# Designing a minibinder for an ABC transporter ATP-binding protein

The surface this binder covers is a largely hydrophobic stretch of β-sheet, edged by charged loops, on an ABC transporter ATP-binding protein from Actinomycetes. The 65-residue binder lays a strand between two target strands and rests a helix on either side.

Target sequence: MRDIDGDELMSRLSIVFQDVYLFEGTIEDNVRLGRPDATKEEVRRAATAARLDEVVARLPQGWDTEVGEGGAALSGGERQRVSIARALLKDAPVLLLDEATSALDPESEQAVQEGLDRLMRGRTVVMVAHRLHTVRDADTIAFLEDGRIVESGTHQELLERDGKYAAFWKIATHQPA

Starting binder: RSLAARLQEALDETLEENEDAREAFRNVAIVVYHNNDDDDSDEEIVRAFLLALAYLAYRYYRRNR

Folding the sequences together gives this model.
């Protein structure tokens, strides 16, 4: 679905997915994509909130490190911190994210989760959820199976319904009786 | 018209163009939080949901190549 008003929608939307794409340019350039007229101080504040400053400190060229095609290869967790910083700088009212903390080392996982937590505050969030604590607090859950929303509601409502959602999370959380 | 019905319509549209990615939408929870003081329009939520679906389809195609 393409729409001329889609540009307005994208301006009100921040996206943080597991497969983060970095454009050709520096790390600072990639963060500033969130708000091109941001000052250096604003960029660095957003980066610090995403704990991206720790990544930059370990790189020989720091903020001037070239990334994207042909540049330095950042790990999955490092790329996610860039994306989180970009989203924090953009400060859009709606956030779309994929809770992708699997396959990261424990330190990277913690830093990414802290950044995501800061990013989610004060915003409407639509998330592809993978963890129990994420779904417990959701206002609405749409559980998908075979291209259908087979159940929707809060975590508690869906557990009480004891259907496919409940069966799925019994396996994921603990042994069922 | 409920939010759930609008989300199902979005899913149907996505599958019309990506039928072989139907498995990308198996055992998946998509959640919504209203973490601000203002109500956002259901239209913004539906459009964000559409983007989540497109992402899941893209991820499915990447993994199966």
């Amino acid at each position: 679905m393409r729409d001329i008003d889609g540009d307005e929608l994208m301006s009100r939307l921040s996206i943080v997915f597991q497969d983060v794409y970095l454009f050709e340019g520096t790390i600072e350039d990639n963060v500033r994509l969130g708000r091109p007229d941001a000052t250096k101080e604003e960029v660095r504040r957003a980066a610090t909130a995403a704990r991206l400053d720790e990544v930059v400190a370990r790189l020989p060229q720091g903020w001037d490190t070239e990334v994207g095609e042909g540049g330095a290869a950042l790990s999955g967790g490092e790329r996610q911190r860039v994306s989180i910083a970009r989203a924090l700088l953009k400060d859009a009212p709606v956030l779309l994210l994929d809770e992708a903390t699997s396959a990261l080392d424990p330190e990277s996982e913690q830093a990414v989760q802290e950044g995501l937590d800061r990013l989610m505050r004060g915003r409407t969030v639509v998330m592809v959820a993978h963890r129990l604590h994420t779904v417990r607090d959701a206002d609405t859950i749409a559980f998908l199976e075979d291209g259908r929303i087979v159940e929707s509601g809060t975590h508690q409502e869906l557990l009480e319904r004891d259907g496919k959602y409940a069966a799925f999370w019994k396996i994921a959380t603990h042994q069922p009786a | 018209r409920s939010l759930a019905a609008r989300l199902q319509e979005a899913l149907d549209e996505t599958l019309e163009e990506n039928e072989d990615a139907r498995e990308a939408f198996r055992n998946v929870a998509i959640v919504v939080y209203h973490n601000n003081d203002d109500d956002d329009s259901d239209e913004e939520i539906v459009r964000a949901f559409l983007l989540a679906l497109a992402y899941l389809a893209y991820r499915y195609y990447r993994r199966n190549r």

All structures and binding outcomes here are computer predictions, with nothing measured at the bench. Each trial makes one swap in the parent sequence, the best design so far.

## Trial 1: I30H

The binder's strand residue I30 makes a backbone hydrogen bond with target A142 and packs against L144. True or false: I30H would favor binding?

False; predicted binding is much worse. No reliable pose emerges, perhaps because a polar ring fits poorly among hydrophobic side chains.

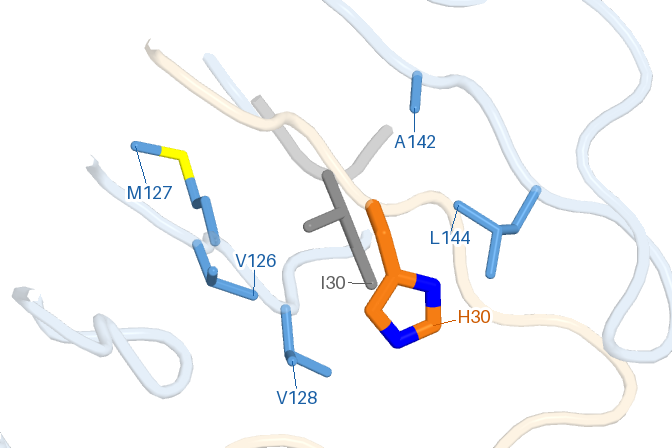
I30H, with the old side chain in gray, the new one in orange, and target V126, V128, A142 and L144 in blue. The close-ups each come from a single predicted structure, whose polar contacts are dashed; the description keeps to bonds found in a majority of the models.

## Trial 2: I45L

I45, in the binder's second helix, rests on target T124. Would you estimate that I45L improves, impairs or maintains binding?

It likely impairs it, and the complex cannot be placed with confidence. Leucine is just as large and greasy, so the position of the branch may matter.

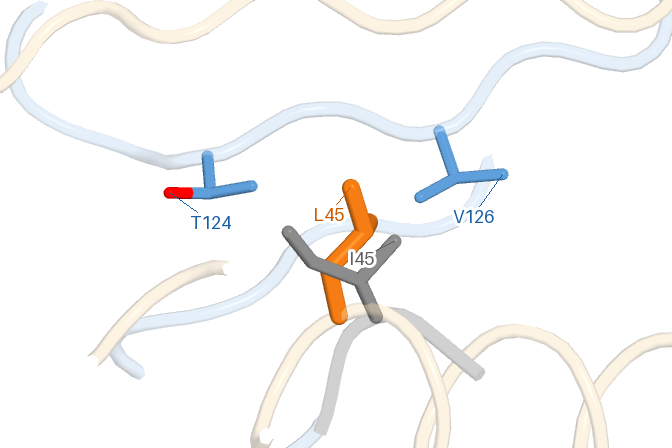
I45L beside target T124 and V126.

## Trial 3: L7K

L7, in the binder's first helix, only grazes target I149. Is binding impaired by L7K?

Yes, the prediction is worse, with no dependable pose. So faint a contact does not explain the loss.

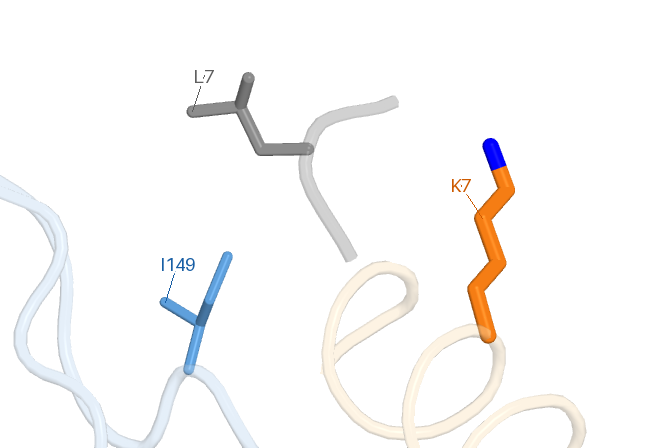
L7K, laid onto the parent's pose, beside target I149.

## Trial 4: Y55F

Y55, in the binder's second helix, packs against target F17 and D98 and hydrogen-bonds to D98. True or false: Y55F would favor binding?

False; it is expected to disfavor binding, and the pose becomes uncertain. Only the hydroxyl is removed, which suggests that its bond to D98 helps anchor the helix.

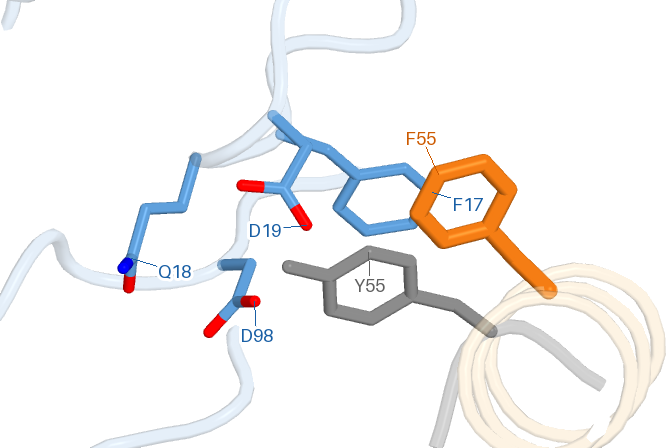
Y55F near target F17 and D98.

## Trial 5: R26Y

The binder's loop residue R26 forms a salt bridge with target D146. Does R26Y improve, impair or maintain binding?

It likely maintains it. Tyrosine lies against target E145 and D146, apparently making up for the lost charge pair. Without a clear gain, the parent sequence keeps arginine.

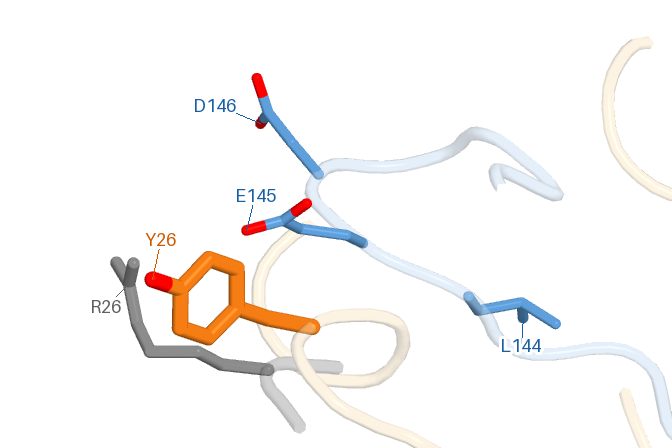
R26Y beside target E145 and D146.

## Trial 6: L7I

Back in the first helix, binder L7 brushes target I149. Is binding impaired by L7I?

Yes, modelled binding declines and the pose is again unreliable. Since both lysine and isoleucine fare worse, leucine may be supporting the binder's own fold.

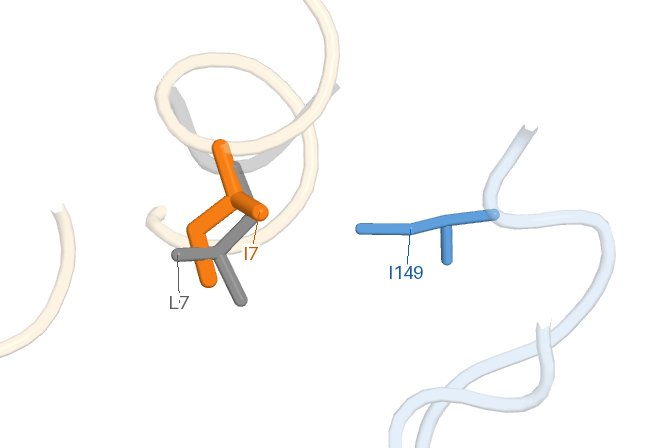
L7I beside target I149.

## Trial 7: A29D

The binder's strand residue A29 pairs its backbone with target A129. True or false: A29D would favor binding?

False; the prediction worsens and offers no trustworthy pose. Aspartate is a poor strand former, and it would probably bury a charge among hydrophobic target residues.

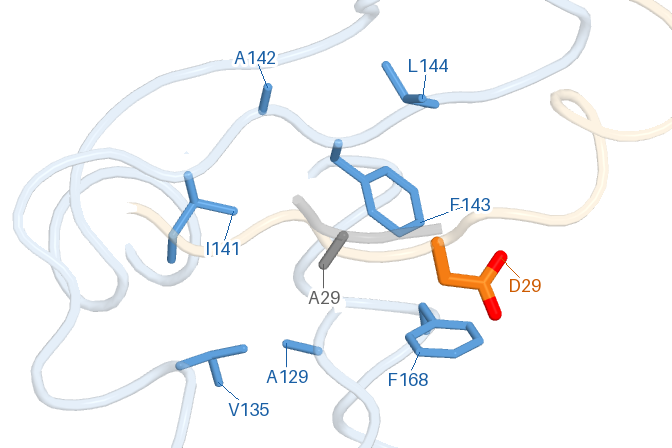
A29D, laid onto the parent's pose, among target A129, V135, I141 and F143.

## Trial 8: V31G

The binder's strand residue V31 pairs its backbone with target M127 and packs against M127, A129, V135, A138 and I141. What is your estimate for V31G: improved, impaired or maintained binding?

Likely improved. Glycine gives up the side-chain packing but keeps the backbone bond. Binder Y33 now reaches target M127, while binder Q8 and N36 gain packing on target I149 and R123, respectively. Valine may have crowded this spot, keeping its neighbors from settling. V31G joins the parent sequence.

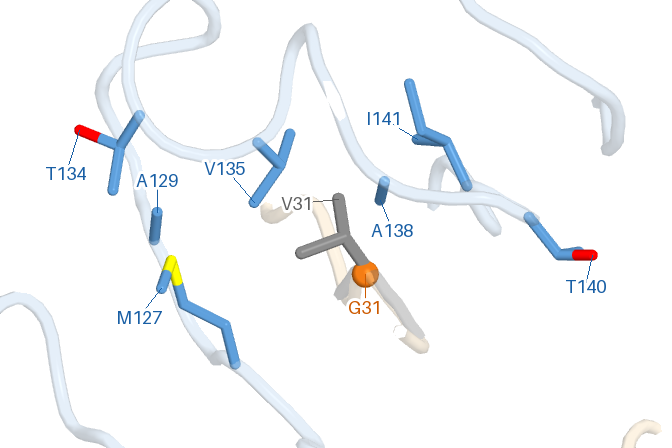
V31G among target M127, A129, V135, A138 and I141.

## Trial 9: L11A

L11, in the binder's first helix, packs against target L144, G147 and R148. Is binding impaired by L11A?

Yes, it is predicted to weaken. Alanine merely skims target I149 and seems too short to cover the patch that leucine fills.

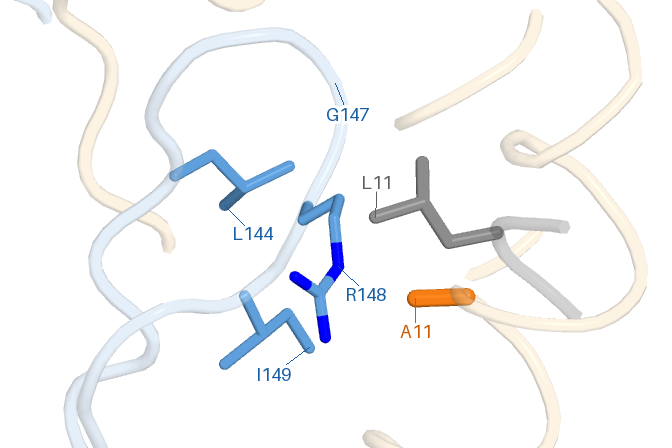
L11A near target L144, G147, R148 and I149.

## Trial 10: F49L

F49, in the binder's second helix, leans on target I149. True or false: F49L would favor binding?

False; computed binding falls. Leucine holds no lasting target contact. Binder L11 shifts toward target I149 and binder F25 leaves target L144, while binder D12 gains a salt bridge with target R148. The large ring probably organizes this hydrophobic cluster.

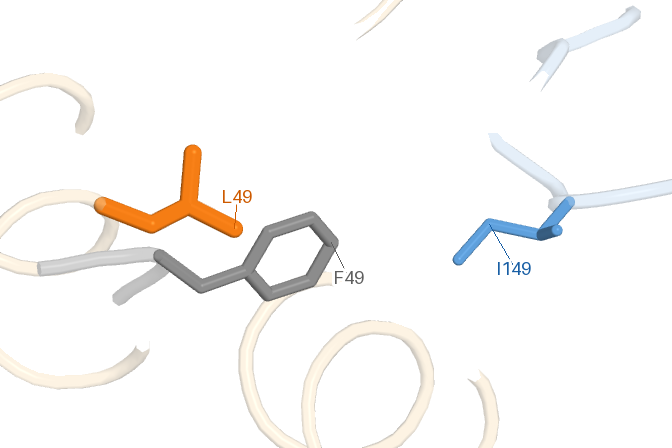
F49L near target I149.

## Trial 11: F25T

The binder's loop residue F25 packs against target L144 and bonds through its backbone to G147. Should F25T improve, impair or maintain binding?

It likely impairs it. Threonine still touches L144 and hydrogen-bonds to the G147 backbone, but presumably buries less surface. Binder Y33 loses target M127, and a new salt bridge between binder D12 and target R148 does not rescue the design.

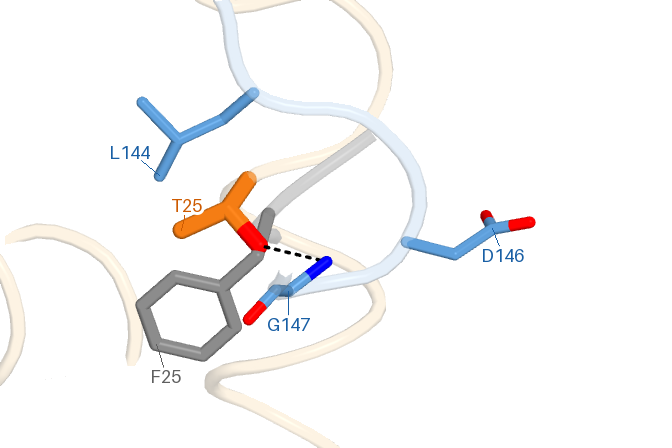
F25T beside target L144 and G147.

## Trial 12: L51N

L51, in the binder's second helix, packs against target L13. Is binding impaired by L51N?

Yes, and the predicted loss is large. Asparagine touches target L9 instead. Although some contacts form elsewhere, binder N27 loses its backbone bond to target L144, and binder Y55 its bond to target D98. A polar amide on this greasy patch plausibly unsettles the wider interface.

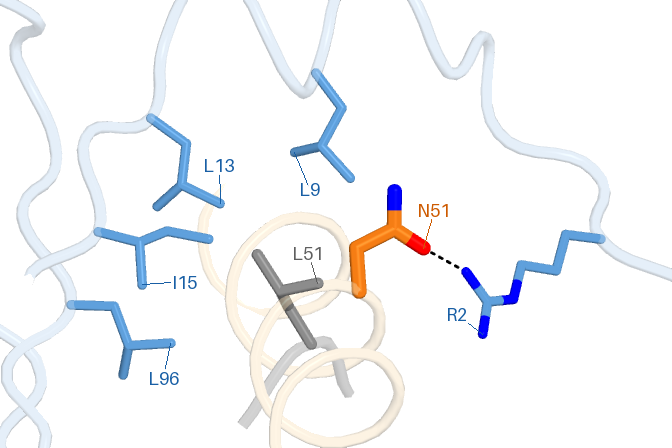
L51N near target L9, L13, I15 and L96.

## Trial 13: V32K

The binder's strand residue V32 makes backbone hydrogen bonds with target D139 and T140. True or false: V32K would favor binding?

False; it is expected to disfavor binding strongly, and no convincing pose remains. A long, charged side chain may disturb the strand pairing that compact valine supports.

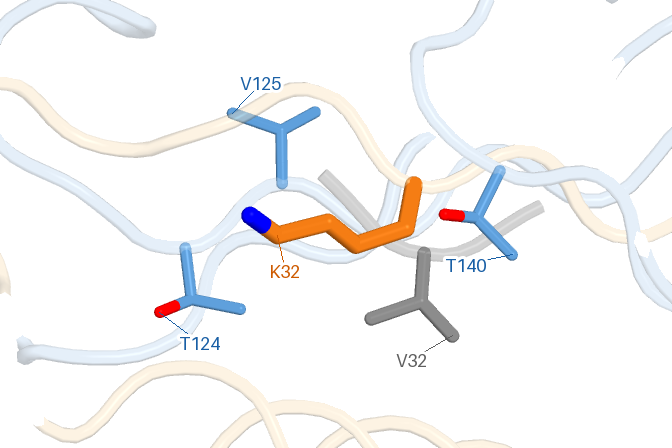
V32K near target T124, V125 and T140.

## Trial 14: D40Y

The binder's loop residue D40 hydrogen-bonds to target T124. Would you expect D40Y to improve, impair or maintain binding?

It likely impairs it. Tyrosine packs against target R12, P93 and V94, but this new surface apparently cannot replace the small polar anchor.

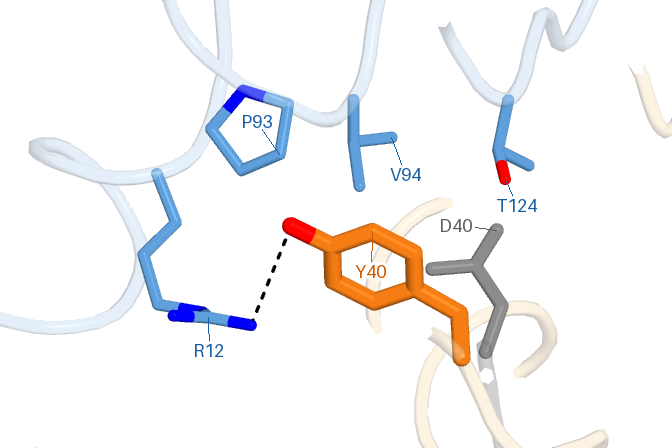
D40Y near target R12, P93, V94 and T124.

## Trial 15: I30W

Binder I30 still pairs with target A142 and packs against L144. Is binding impaired by I30W?

Yes, severely in the prediction. Tryptophan keeps those contacts and adds target V126 and V128. However, binder Y55 loses its bond to target D98, and binder R47 ends up near the like charge of target R12. The bulky ring may push the second helix out of position.

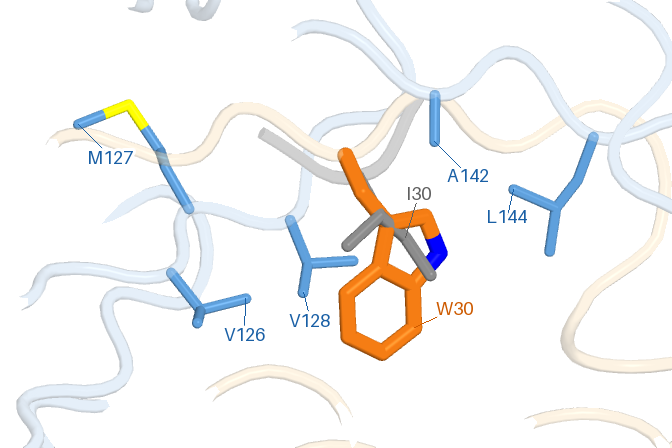
I30W among target V126, V128, A142 and L144.

## Trial 16: H34P

H34, just past the binder's strand, makes a backbone hydrogen bond to target D139. True or false: H34P would favor binding?

True, and the predicted gain is large. Proline packs against D139 in place of that bond. Binder E44 gains a hydrogen bond and packing with target T124, and binder F49 reaches target A142. Binder N35 gives up bonds to the target backbone at M120 and G122, and binder Q8 loses its packing on target I149. Proline's rigidity may steer the loop so that the second helix sits better. H34P joins V31G in the parent sequence.

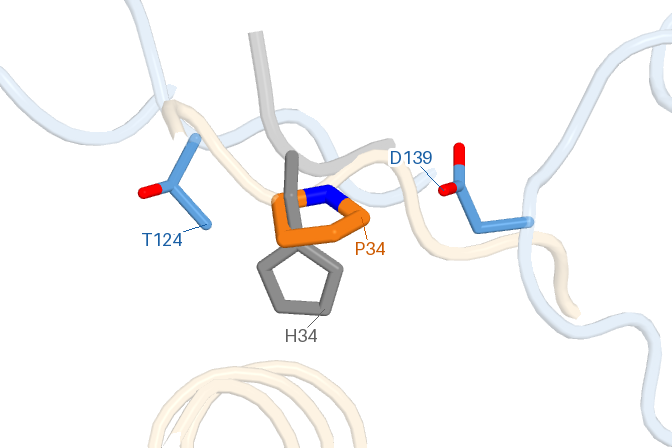
H34P near target T124 and D139.

## Trial 17: I30L

In the updated parent sequence, binder I30 retains its backbone bond to target A142 and its packing on L144. Does I30L improve, impair or maintain binding?

It likely impairs it, by a wide margin. Leucine keeps both contacts and adds target V128, yet binder E44 loses its bond to target T124, binder F49 leaves target A142, and binder N27 loses its bond to target H130. Histidine, tryptophan and leucine all lack isoleucine's strand-friendly β-branch, so that shape may be what this site needs.

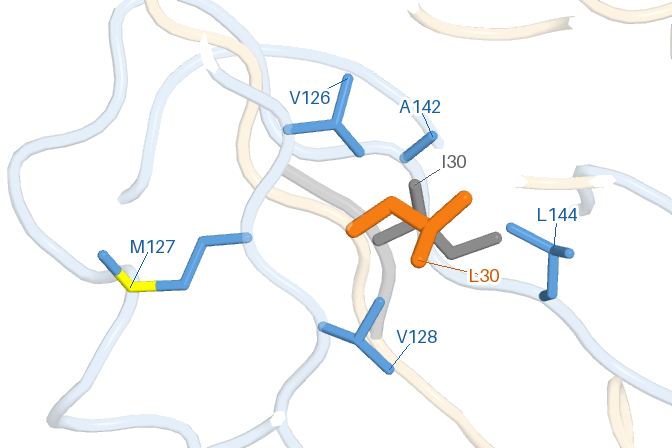
I30L among target V126, V128, A142 and L144.

## What this target wants from a binder

The best design carries V31G and H34P. It is predicted to bind far better than the starting binder, with a confidently modelled interface.

Final binder: RSLAARLQEALDETLEENEDAREAFRNVAIGVYPNNDDDDSDEEIVRAFLLALAYLAYRYYRRNR

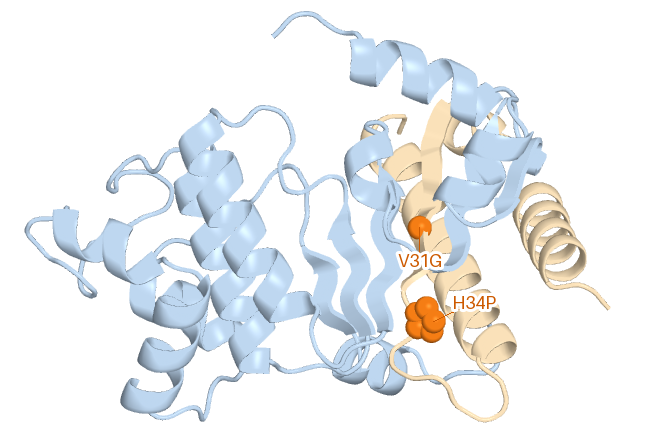
The final complex, with the target in pale blue, the binder in pale orange and the changed side chains as orange spheres.

The predictions favor a binder strand, residues 27 to 33, whose backbone pairs with target V125 to A129 on one side and D139 to L144 on the other. Along it, they prefer small alanine at 29, β-branched isoleucine at 30, glycine at 31 and valine at 32, with Y33 covering target M120 and M127 and proline following at 34.

Around the strand, they favor substantial hydrophobic side chains: binder L11, F25 and F49 over target L144 to I149, and binder L51 against target L13 and L96. Binder L7 and I45 are best kept, as even their isomers are predicted to bind worse. The Y55 hydroxyl appears valuable opposite target D98, aspartate is preferred to tyrosine at binder position 40, and position 26 accepts arginine or tyrosine.

The predictions argue against charges at binder positions 29 and 32, a polar side chain at 51, and shrinking the hydrophobic anchors. They also caution against chasing contacts alone, since I30W and I30L touch more of the target and fare far worse, while V31G touches less and fares better.